# Substitutions in a nanobody against a Roseivivax NlpC/P60 family protein

The nanobody covered a patch of loops and short helical stretches, mostly near the N-terminus of its target, an NlpC/P60 family protein from an unclassified Roseivivax. All structures and outcomes described here were computed, and no affinity was measured.

Target sequence: MQWSDEWIGLRYAEGARGPHAFDCLGLFIALQKARHGREIPDPACSIQQAVRRRVVAGMKASGDWLPVDRPEAGDALLFRVGRHAVHVGYCLGPRLMLHTEREGPGSVIEDFTFEPWRARLNGVFRFNA

Starting nanobody: QVQLVESGGGSVQAGGSLRLSCAASGVISSIRPMGWFRQAPGKQREFVAAIMWRSGLTYYADSVKGRFTITRDNAKNTMYLQMDSLKPEDTAVYYCNAEARKSYYEGYDYWGQGTQVTVSS

Backbone model:
Amino acid sequence: MQWSDEWIGLRYAEGARGPHAFDCLGLFIALQKARHGREIPDPACSIQQAVRRRVVAGMKASGDWLPVDRPEAGDALLFRVGRHAVHVGYCLGPRLMLHTEREGPGSVIEDFTFEPWRARLNGVFRFNA
Amino acid sequence: QVQLVESGGGSVQAGGSLRLSCAASGVISSIRPMGWFRQAPGKQREFVAAIMWRSGLTYYADSVKGRFTITRDNAKNTMYLQMDSLKPEDTAVYYCNAEARKSYYEGYDYWGQGTQVTVSS
Repeated sequence: MQWSDEWIGLRYAEGARGPHAFDCLGLFIALQKARHGREIPDPACSIQQAVRRRVVAGMKASGDWLPVDRPEAGDALLFRVGRHAVHVGYCLGPRLMLHTEREGPGSVIEDFTFEPWRARLNGVFRFNA
Repeated sequence: QVQLVESGGGSVQAGGSLRLSCAASGVISSIRPMGWFRQAPGKQREFVAAIMWRSGLTYYADSVKGRFTITRDNAKNTMYLQMDSLKPEDTAVYYCNAEARKSYYEGYDYWGQGTQVTVSS
């Protein structure tokens, strides 16, 4: 049994922070807390794309999350969907992520080196406290 | 299929404590979050607390933070809710809940029968 098994198949809801439903950011935050004991500041706001942009900006500005070239387990995978939408995944290794999205079937493991995620990838960040 | 059986409810005076138990049986390897909801007469069912079964990550409604503690015993497939500093507004039927995987992408909610908690002043 892999630790990730309990995190697969969880329902999607915009703005949800768990445990019964998550959006992409909510799942990422929960995984960082559960796996690493990390707390990611999460502003209260109803407009979730604005929240996602603010959280990503805060992670970069903190100096705790540094850009890296090669993905490793625990990294933040940042995606741009279309012109403006931000999406985030929890890296499981060089090819796999655990994430959830509005149009998807709930939380899943996907290969982010394949389309459409390959083209959407906009950065890889690693915690370096 | 998953079956959930609650126990431990009862009557206490305000300021008292109770410990609820929820024993799970069936296909328990498919369980994701487990937790507690409650429903007072004339009100909607509300979230109380939950735990991610393997990681142990816990969640609490603001109204119970600092007073209630959710735990699990993996060996017994049992979840507990320790309720301290009870208030009359905690009076409700408490339900155990589990989400279990239906398919790779979907889950089912399972509910226990409920156990009454009554807090008198």

Residues are numbered sequentially along each chain, without an antibody numbering scheme. Each variant was made from and compared with the working design, the best obtained up to that point.

## 1. Ser55Ile

Ser55, in the nanobody's CDR2, hydrogen-bonded to target Glu6, including its backbone. Replacing it with isoleucine produced a large predicted gain, and this variant became the working design.

Ile55 packed against target Glu6 and Trp7. The pose shifted, bringing nanobody Met52 onto target Leu10, Pro19 and Phe22. The added nonpolar packing probably outweighed the lost hydrogen bonds.

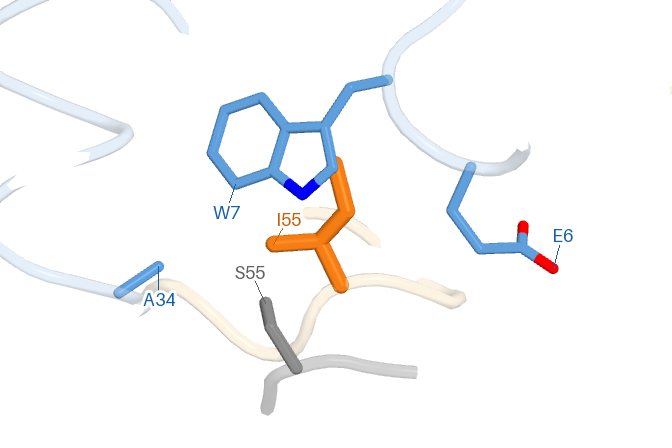
Ser55Ile beside target Glu6, Trp7 and Ala34, with the old side chain in gray, the new one in orange and target residues in blue. Here and below, any dashes link polar atoms that lie close in one sampled model; the text counts only contacts that most of the models share.

## 2. Glu99Tyr/Arg101His

In CDR3, Glu99 formed a salt bridge with target Arg11 and touched target His20, while Arg101 lay against Arg11 despite their like charges. Predicted affinity fell sharply. No reliable pose emerged, so losing the salt bridge was only one possible cause.

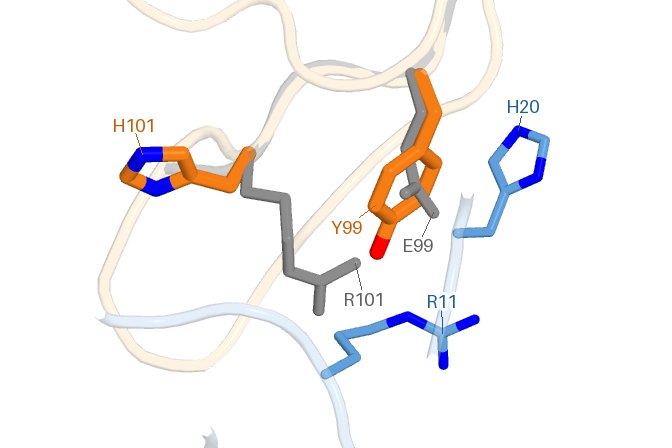
Glu99Tyr/Arg101His overlaid on the earlier pose, near target Arg11 and His20.

## 3. Ile55Thr/Tyr104Asp

Ile55 rested on target Glu6 and Trp7. Tyr104, in CDR3, contacted target Arg11, Pro105 and Gly106 and hydrogen-bonded to the backbone of target Tyr12. The pair caused a large predicted loss and left the pose uncertain. Both substitutions removed nonpolar surface, which may have mattered.

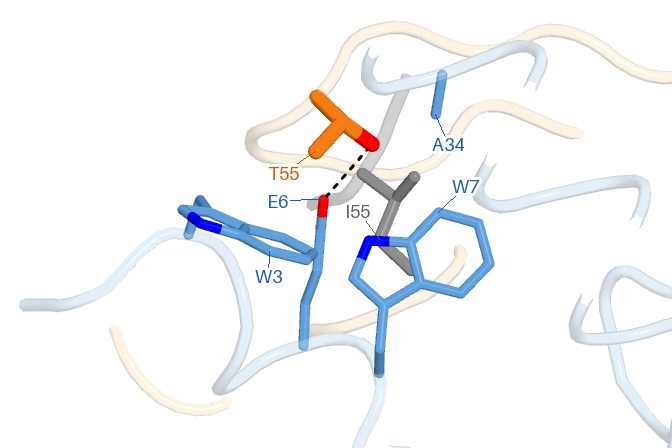
Ile55Thr with target Trp3, Glu6, Trp7 and Ala34.

## 4. Arg32Glu/Tyr104Asn

Arg32, in CDR1, hydrogen-bonded to the backbone of target Ile8 and packed on target Leu10, while Tyr104 lay along target Arg11, Pro105 and Gly106. Predicted affinity decreased steeply.

Glu32 only grazed Leu10, and Asn104 hardly reached Arg11 and Pro105. Glutamate cannot donate arginine's hydrogen bond, and both replacements were shorter, so either could have contributed.

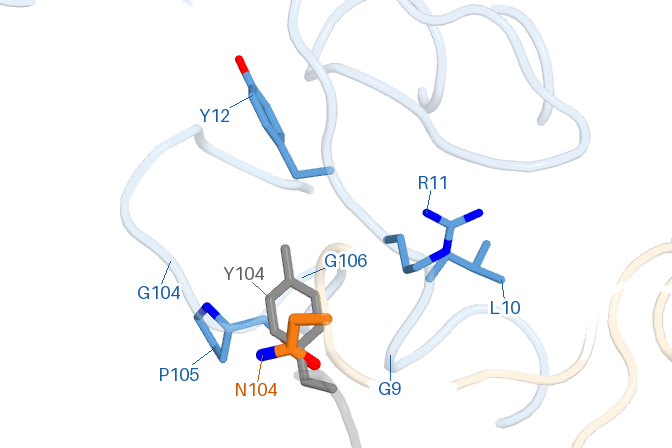
Tyr104Asn among target Arg11, Tyr12, Pro105 and Gly106.

## 5. Pro33Ser/Ile55Tyr

Pro33, in CDR1, sat against target Pro19 and His20, and Ile55 against target Glu6 and Trp7. This variant was expected to reduce affinity greatly, and it could not be placed with confidence. Serine may have offered too little packing, or tyrosine too much bulk.

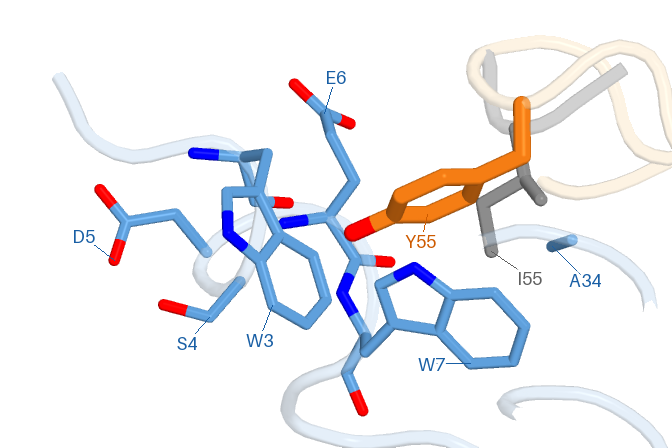
Ile55Tyr overlaid on the earlier pose, beside target Glu6, Trp7 and Ala34.

## 6. Met52Tyr/Arg101Pro

Met52, in CDR2, packed among target Leu10, Pro19 and Phe22, and Arg101 touched target Arg11. A large predicted loss followed, with no dependable pose. A rigid ring might not fit where flexible methionine did, and proline could have distorted CDR3.

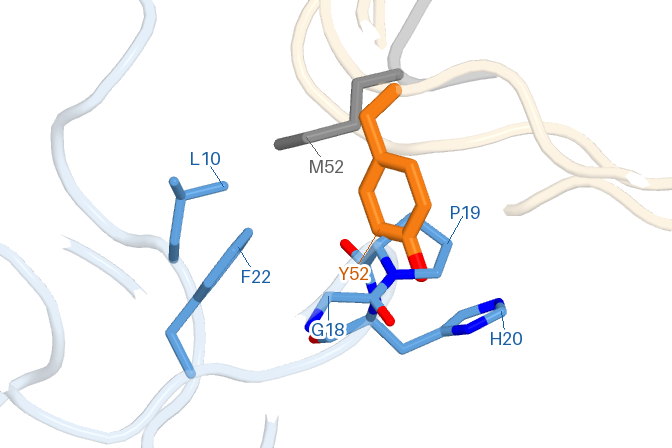
Met52Tyr overlaid on the earlier pose, near target Leu10, Pro19 and Phe22.

## 7. Arg54Tyr/Arg101Gln

Arg54, in CDR2, formed a salt bridge with target Glu6, whereas Arg101 lay close to the positive charge of target Arg11. Predicted affinity dropped markedly, and the pose was unresolved. Any relief of repulsion at Arg11 apparently failed to offset the cost of removing both arginines.

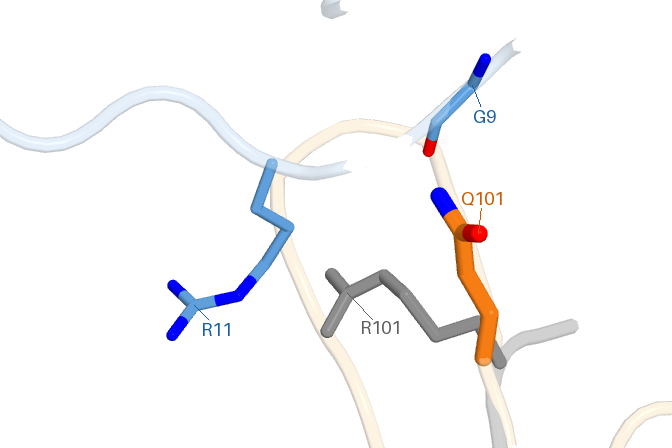
Arg101Gln overlaid on the earlier pose, near target Gly9 and Arg11.

## 8. Tyr104Leu/Gly107Thr

Tyr104 contacted target Arg11, Tyr12, Pro105 and Gly106, while Gly107, also in CDR3, had no steady partner. Predicted affinity rose, and both substitutions were carried forward.

Leu104 packed on target Ile8, and Thr107 brushed Arg11. Nanobody Arg101 left Arg11 and hydrogen-bonded to the backbones of target Asp5 and Ile8, while framework Phe47 met target His20. Aliphatic packing and reduced charge repulsion plausibly helped, although neither substitution was tested alone.

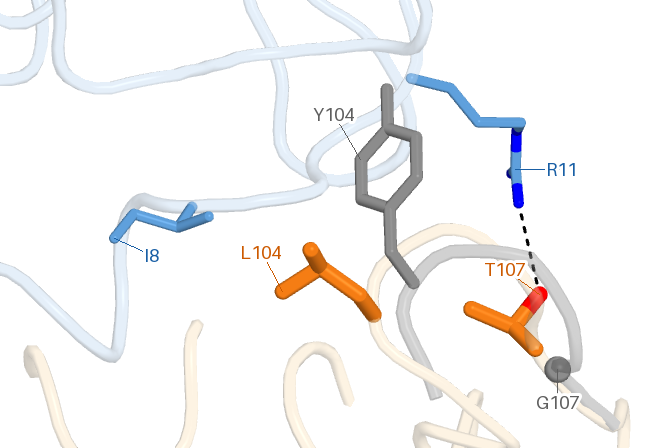
Tyr104Leu/Gly107Thr near target Ile8 and Arg11, with the old binder overlaid on the new pose.

## 9. Ile55Ser/Glu99Asn

Ile55 covered target Glu6 and Trp7, and Glu99 paired with target Arg11 and touched target His20. Together the substitutions gave a large predicted loss.

Ser55 recovered its hydrogen bonds to Glu6, but Asn99 made no lasting contact. Nanobody Met52 lost target Phe22, and nanobody Arg54 lost its salt bridge. Undoing the first variant's packing probably accounted for part of the decline.

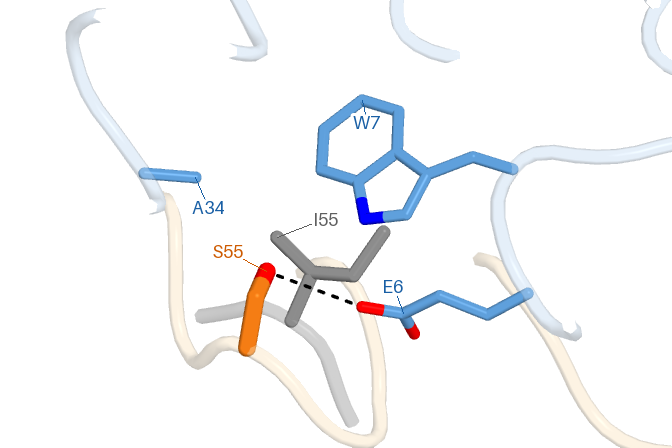
Ile55Ser with target Glu6, Trp7 and Ala34.

## 10. Arg54Ser/Tyr105Phe

Arg54 was paired with target Glu6, and Tyr105, in CDR3, lay on target Gly9, Pro105 and Val108. Predicted affinity decreased.

Ser54 hydrogen-bonded to Glu6, and Phe105 kept the tyrosine's contacts while adding target Gly106. With that packing preserved, the missing salt bridge was the likelier cause.

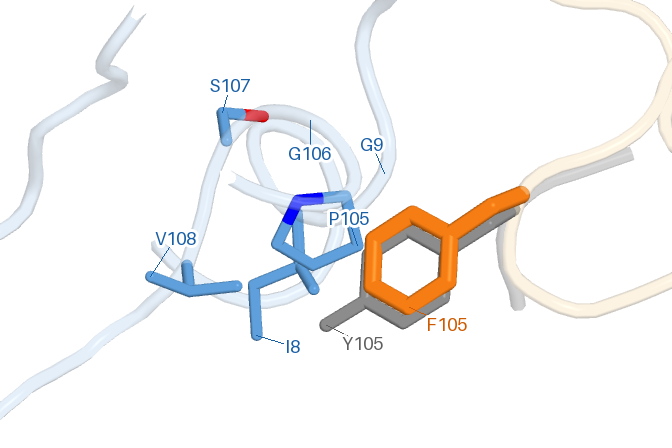
Tyr105Phe against target Gly9, Pro105, Gly106 and Val108.

## 11. Ile55Asp

Ile55 presented a nonpolar side chain to target Glu6 and Trp7. Aspartate here was expected to reduce affinity substantially.

Asp55 made hydrogen bonds to both residues and a salt bridge with target Arg35, but placed its negative charge beside Glu6. Nanobody Met52 also lost target Pro19 and Phe22. The new polar contacts apparently could not compensate for the repulsion and lost packing.

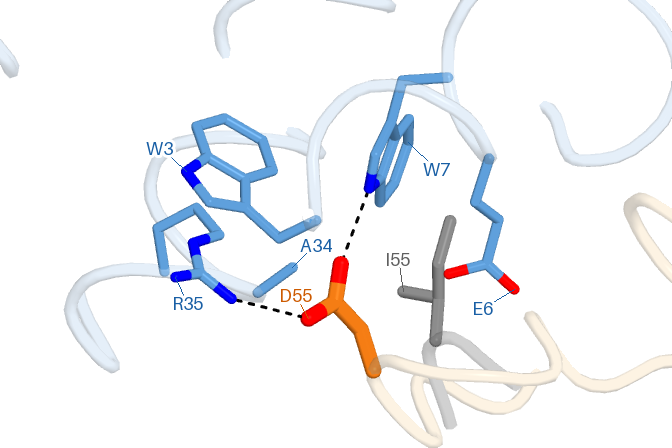
Ile55Asp among target Glu6, Trp7, Ala34 and Arg35.

## 12. Arg54Ile/Arg101Tyr

Arg54 formed its salt bridge with target Glu6, and Arg101 hydrogen-bonded to the backbones of target Asp5 and Ile8. Predicted affinity fell steeply, and no credible pose was found. The replacements probably could not reproduce these polar contacts, but their effects were not separable.

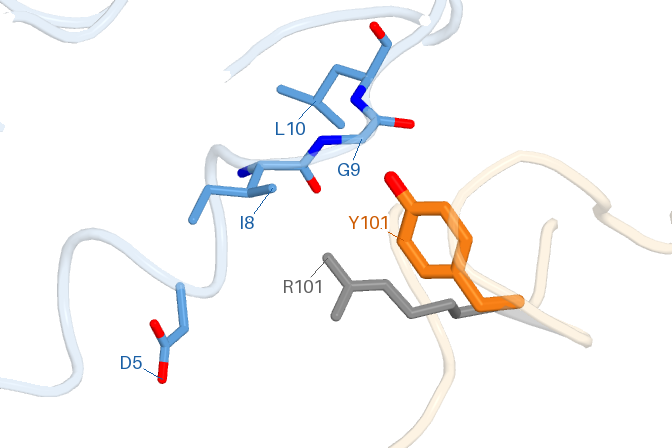
Arg101Tyr overlaid on the earlier pose, near target Asp5 and Ile8.

## 13. Ile28Thr

Ile28, in CDR1, had no consistent contact with the target. Predicted affinity was essentially unchanged, and the substitution was not kept. Thr28 likewise found no partner, as would be expected outside the interface.

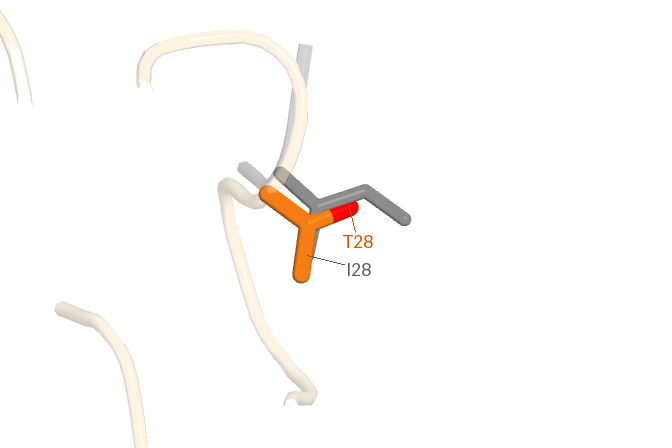
Ile28Thr, with no target residue close enough to be drawn.

## 14. Tyr59Phe/Tyr105Ser

Tyr59, in CDR2, packed on target Gly18 and Pro19, and Tyr105 on target Gly9, Pro105 and Val108. The result was a predicted loss.

Phe59 retained its contacts and added target Phe22, whereas Ser105 held none and nanobody Leu104 lost target Ile8. Removing the ring at position 105 was therefore the more plausible cause.

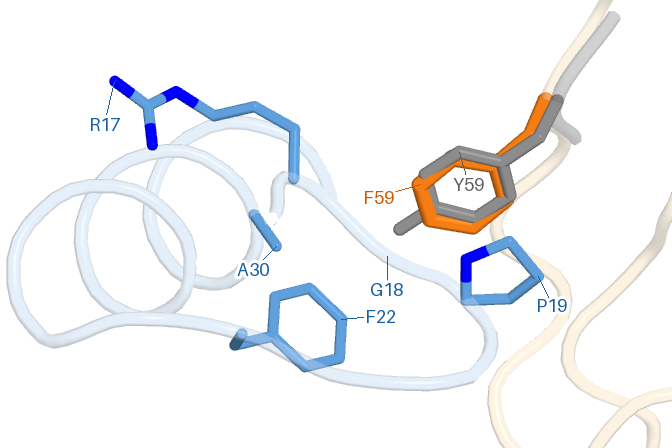
Tyr59Phe beside target Gly18, Pro19 and Phe22.

## 15. Pro33Thr/Tyr108Glu

Pro33 touched target Pro19 and His20, while Tyr108, in CDR3, made no steady contact. The pair was expected to enhance affinity, and both substitutions entered the working design.

Thr33 packed on Pro19 alone, and Glu108 had no stable partner. Nanobody Met52 regained target Leu10, while nanobody Arg101 lost its bond to target Asp5. These small changes did not clearly explain the outcome.

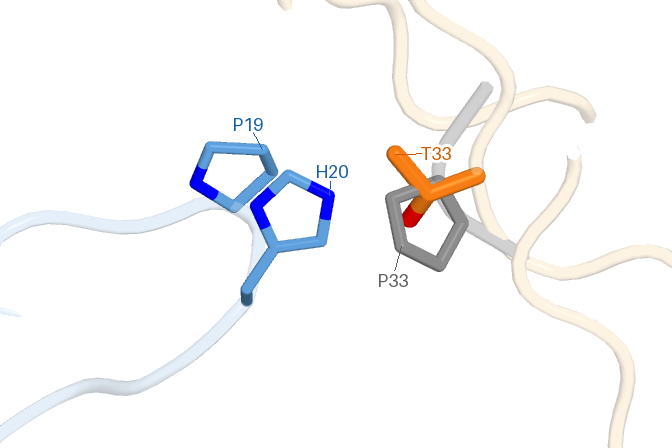
Pro33Thr next to target Pro19 and His20.

## 16. Thr33Ser/Arg54Ala

Thr33 rested on target Pro19, and Arg54 was paired with target Glu6. Predicted affinity fell.

Ser33 lost Pro19 and only skimmed target His20, and Ala54 touched Glu6 without a salt bridge. Either the missing methyl group or the missing charge could have been responsible.

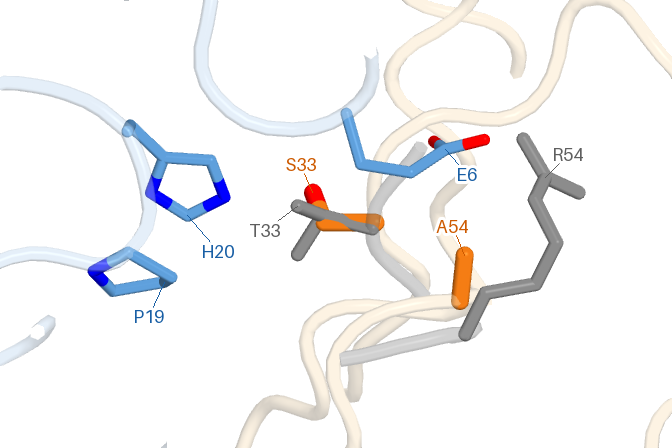
Thr33Ser/Arg54Ala with target Glu6, Pro19 and His20.

## 17. Thr33Leu/Tyr59Ile

Both original residues packed on target Pro19, and Tyr59 also covered target Gly18. The predicted loss was large, and the pose could not be established. Leucine may have crowded this loop, or isoleucine may have matched it less well than a flat ring.

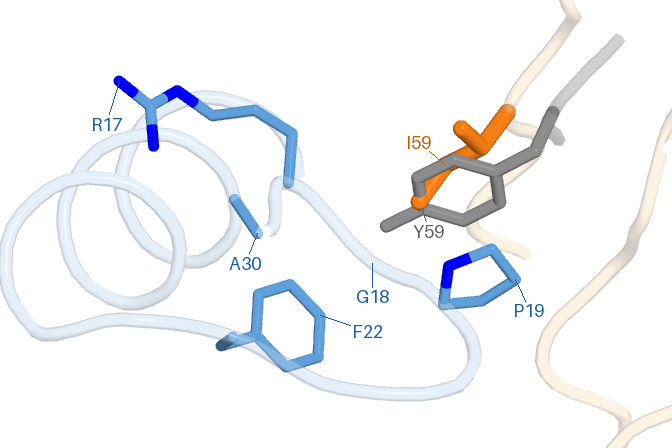
Tyr59Ile near target Gly18, Pro19 and Phe22.

## 18. Glu99Gln

In the working design, Glu99 now made only marginal contact with target His20. With glutamine in its place, predicted affinity decreased.

Gln99 lightly touched target Pro19 and His20, and nanobody Arg32 exchanged a backbone hydrogen bond to target Gly9 for one to target Glu6. The contacts offered no clear explanation, though longer-range attraction to target Arg11 may have been lost.

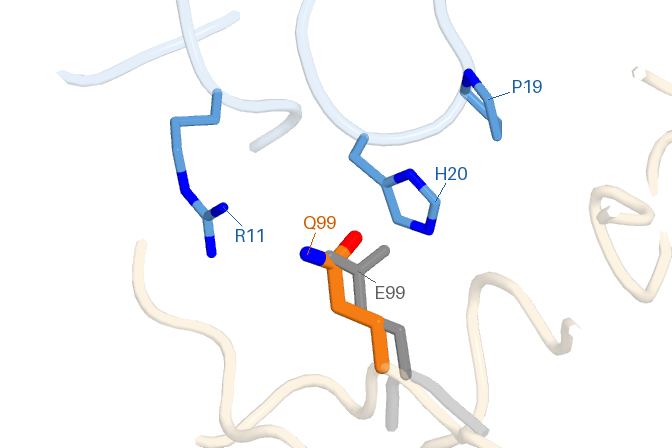
Glu99Gln near target Arg11, Pro19 and His20.

## The resulting design and the target's preferences

The best design was variant 15, which carried Pro33Thr/Ser55Ile/Tyr104Leu/Gly107Thr/Tyr108Glu. It had a confidently modelled interface and a large predicted gain over the starting nanobody.

Final nanobody: QVQLVESGGGSVQAGGSLRLSCAASGVISSIRTMGWFRQAPGKQREFVAAIMWRIGLTYYADSVKGRFTITRDNAKNTMYLQMDSLKPEDTAVYYCNAEARKSLYETEDYWGQGTQVTVSS

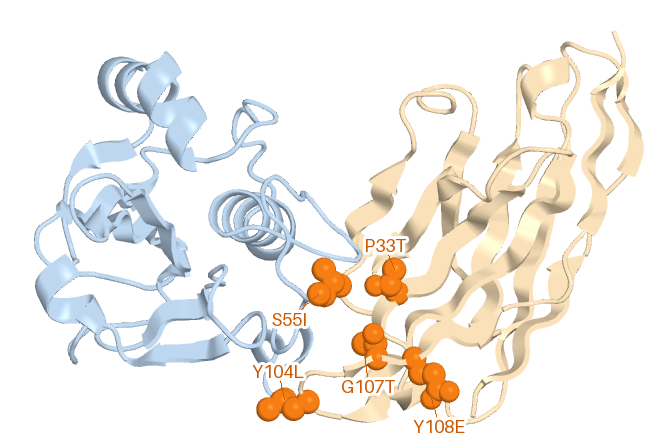
The final complex, with the target in pale blue, the nanobody in pale orange and side chains differing from the start as orange spheres.

The predictions favored nonpolar packing, most clearly from isoleucine at nanobody position 55 against target Glu6 and Trp7. Nearby, nanobody Met52 contacted target Leu10, Pro19 and Phe22, while Thr33 and the ring of Tyr59 also covered Pro19. In CDR3, the preferred combination placed leucine at 104 on target Ile8 and an aromatic ring at 105 on target Gly9, Pro105 and Val108. Nanobody Leu57, on target Ala30, Lys33 and Ala34, and Phe47, on target His20, were never varied.

The favored polar contacts came from nanobody arginines: Arg54 paired with target Glu6, and Arg32 and Arg101 bonded to the target backbone around Ile8. Glutamate was preferred at position 99 despite little direct contact.

The predictions argued most directly against serine or aspartate at nanobody position 55 and against neutralizing Glu99. Replacing the arginines, removing the ring at 59 or 105, or introducing tyrosine at 52 or leucine at 33 also accompanied predicted losses, although that evidence came only from paired substitutions.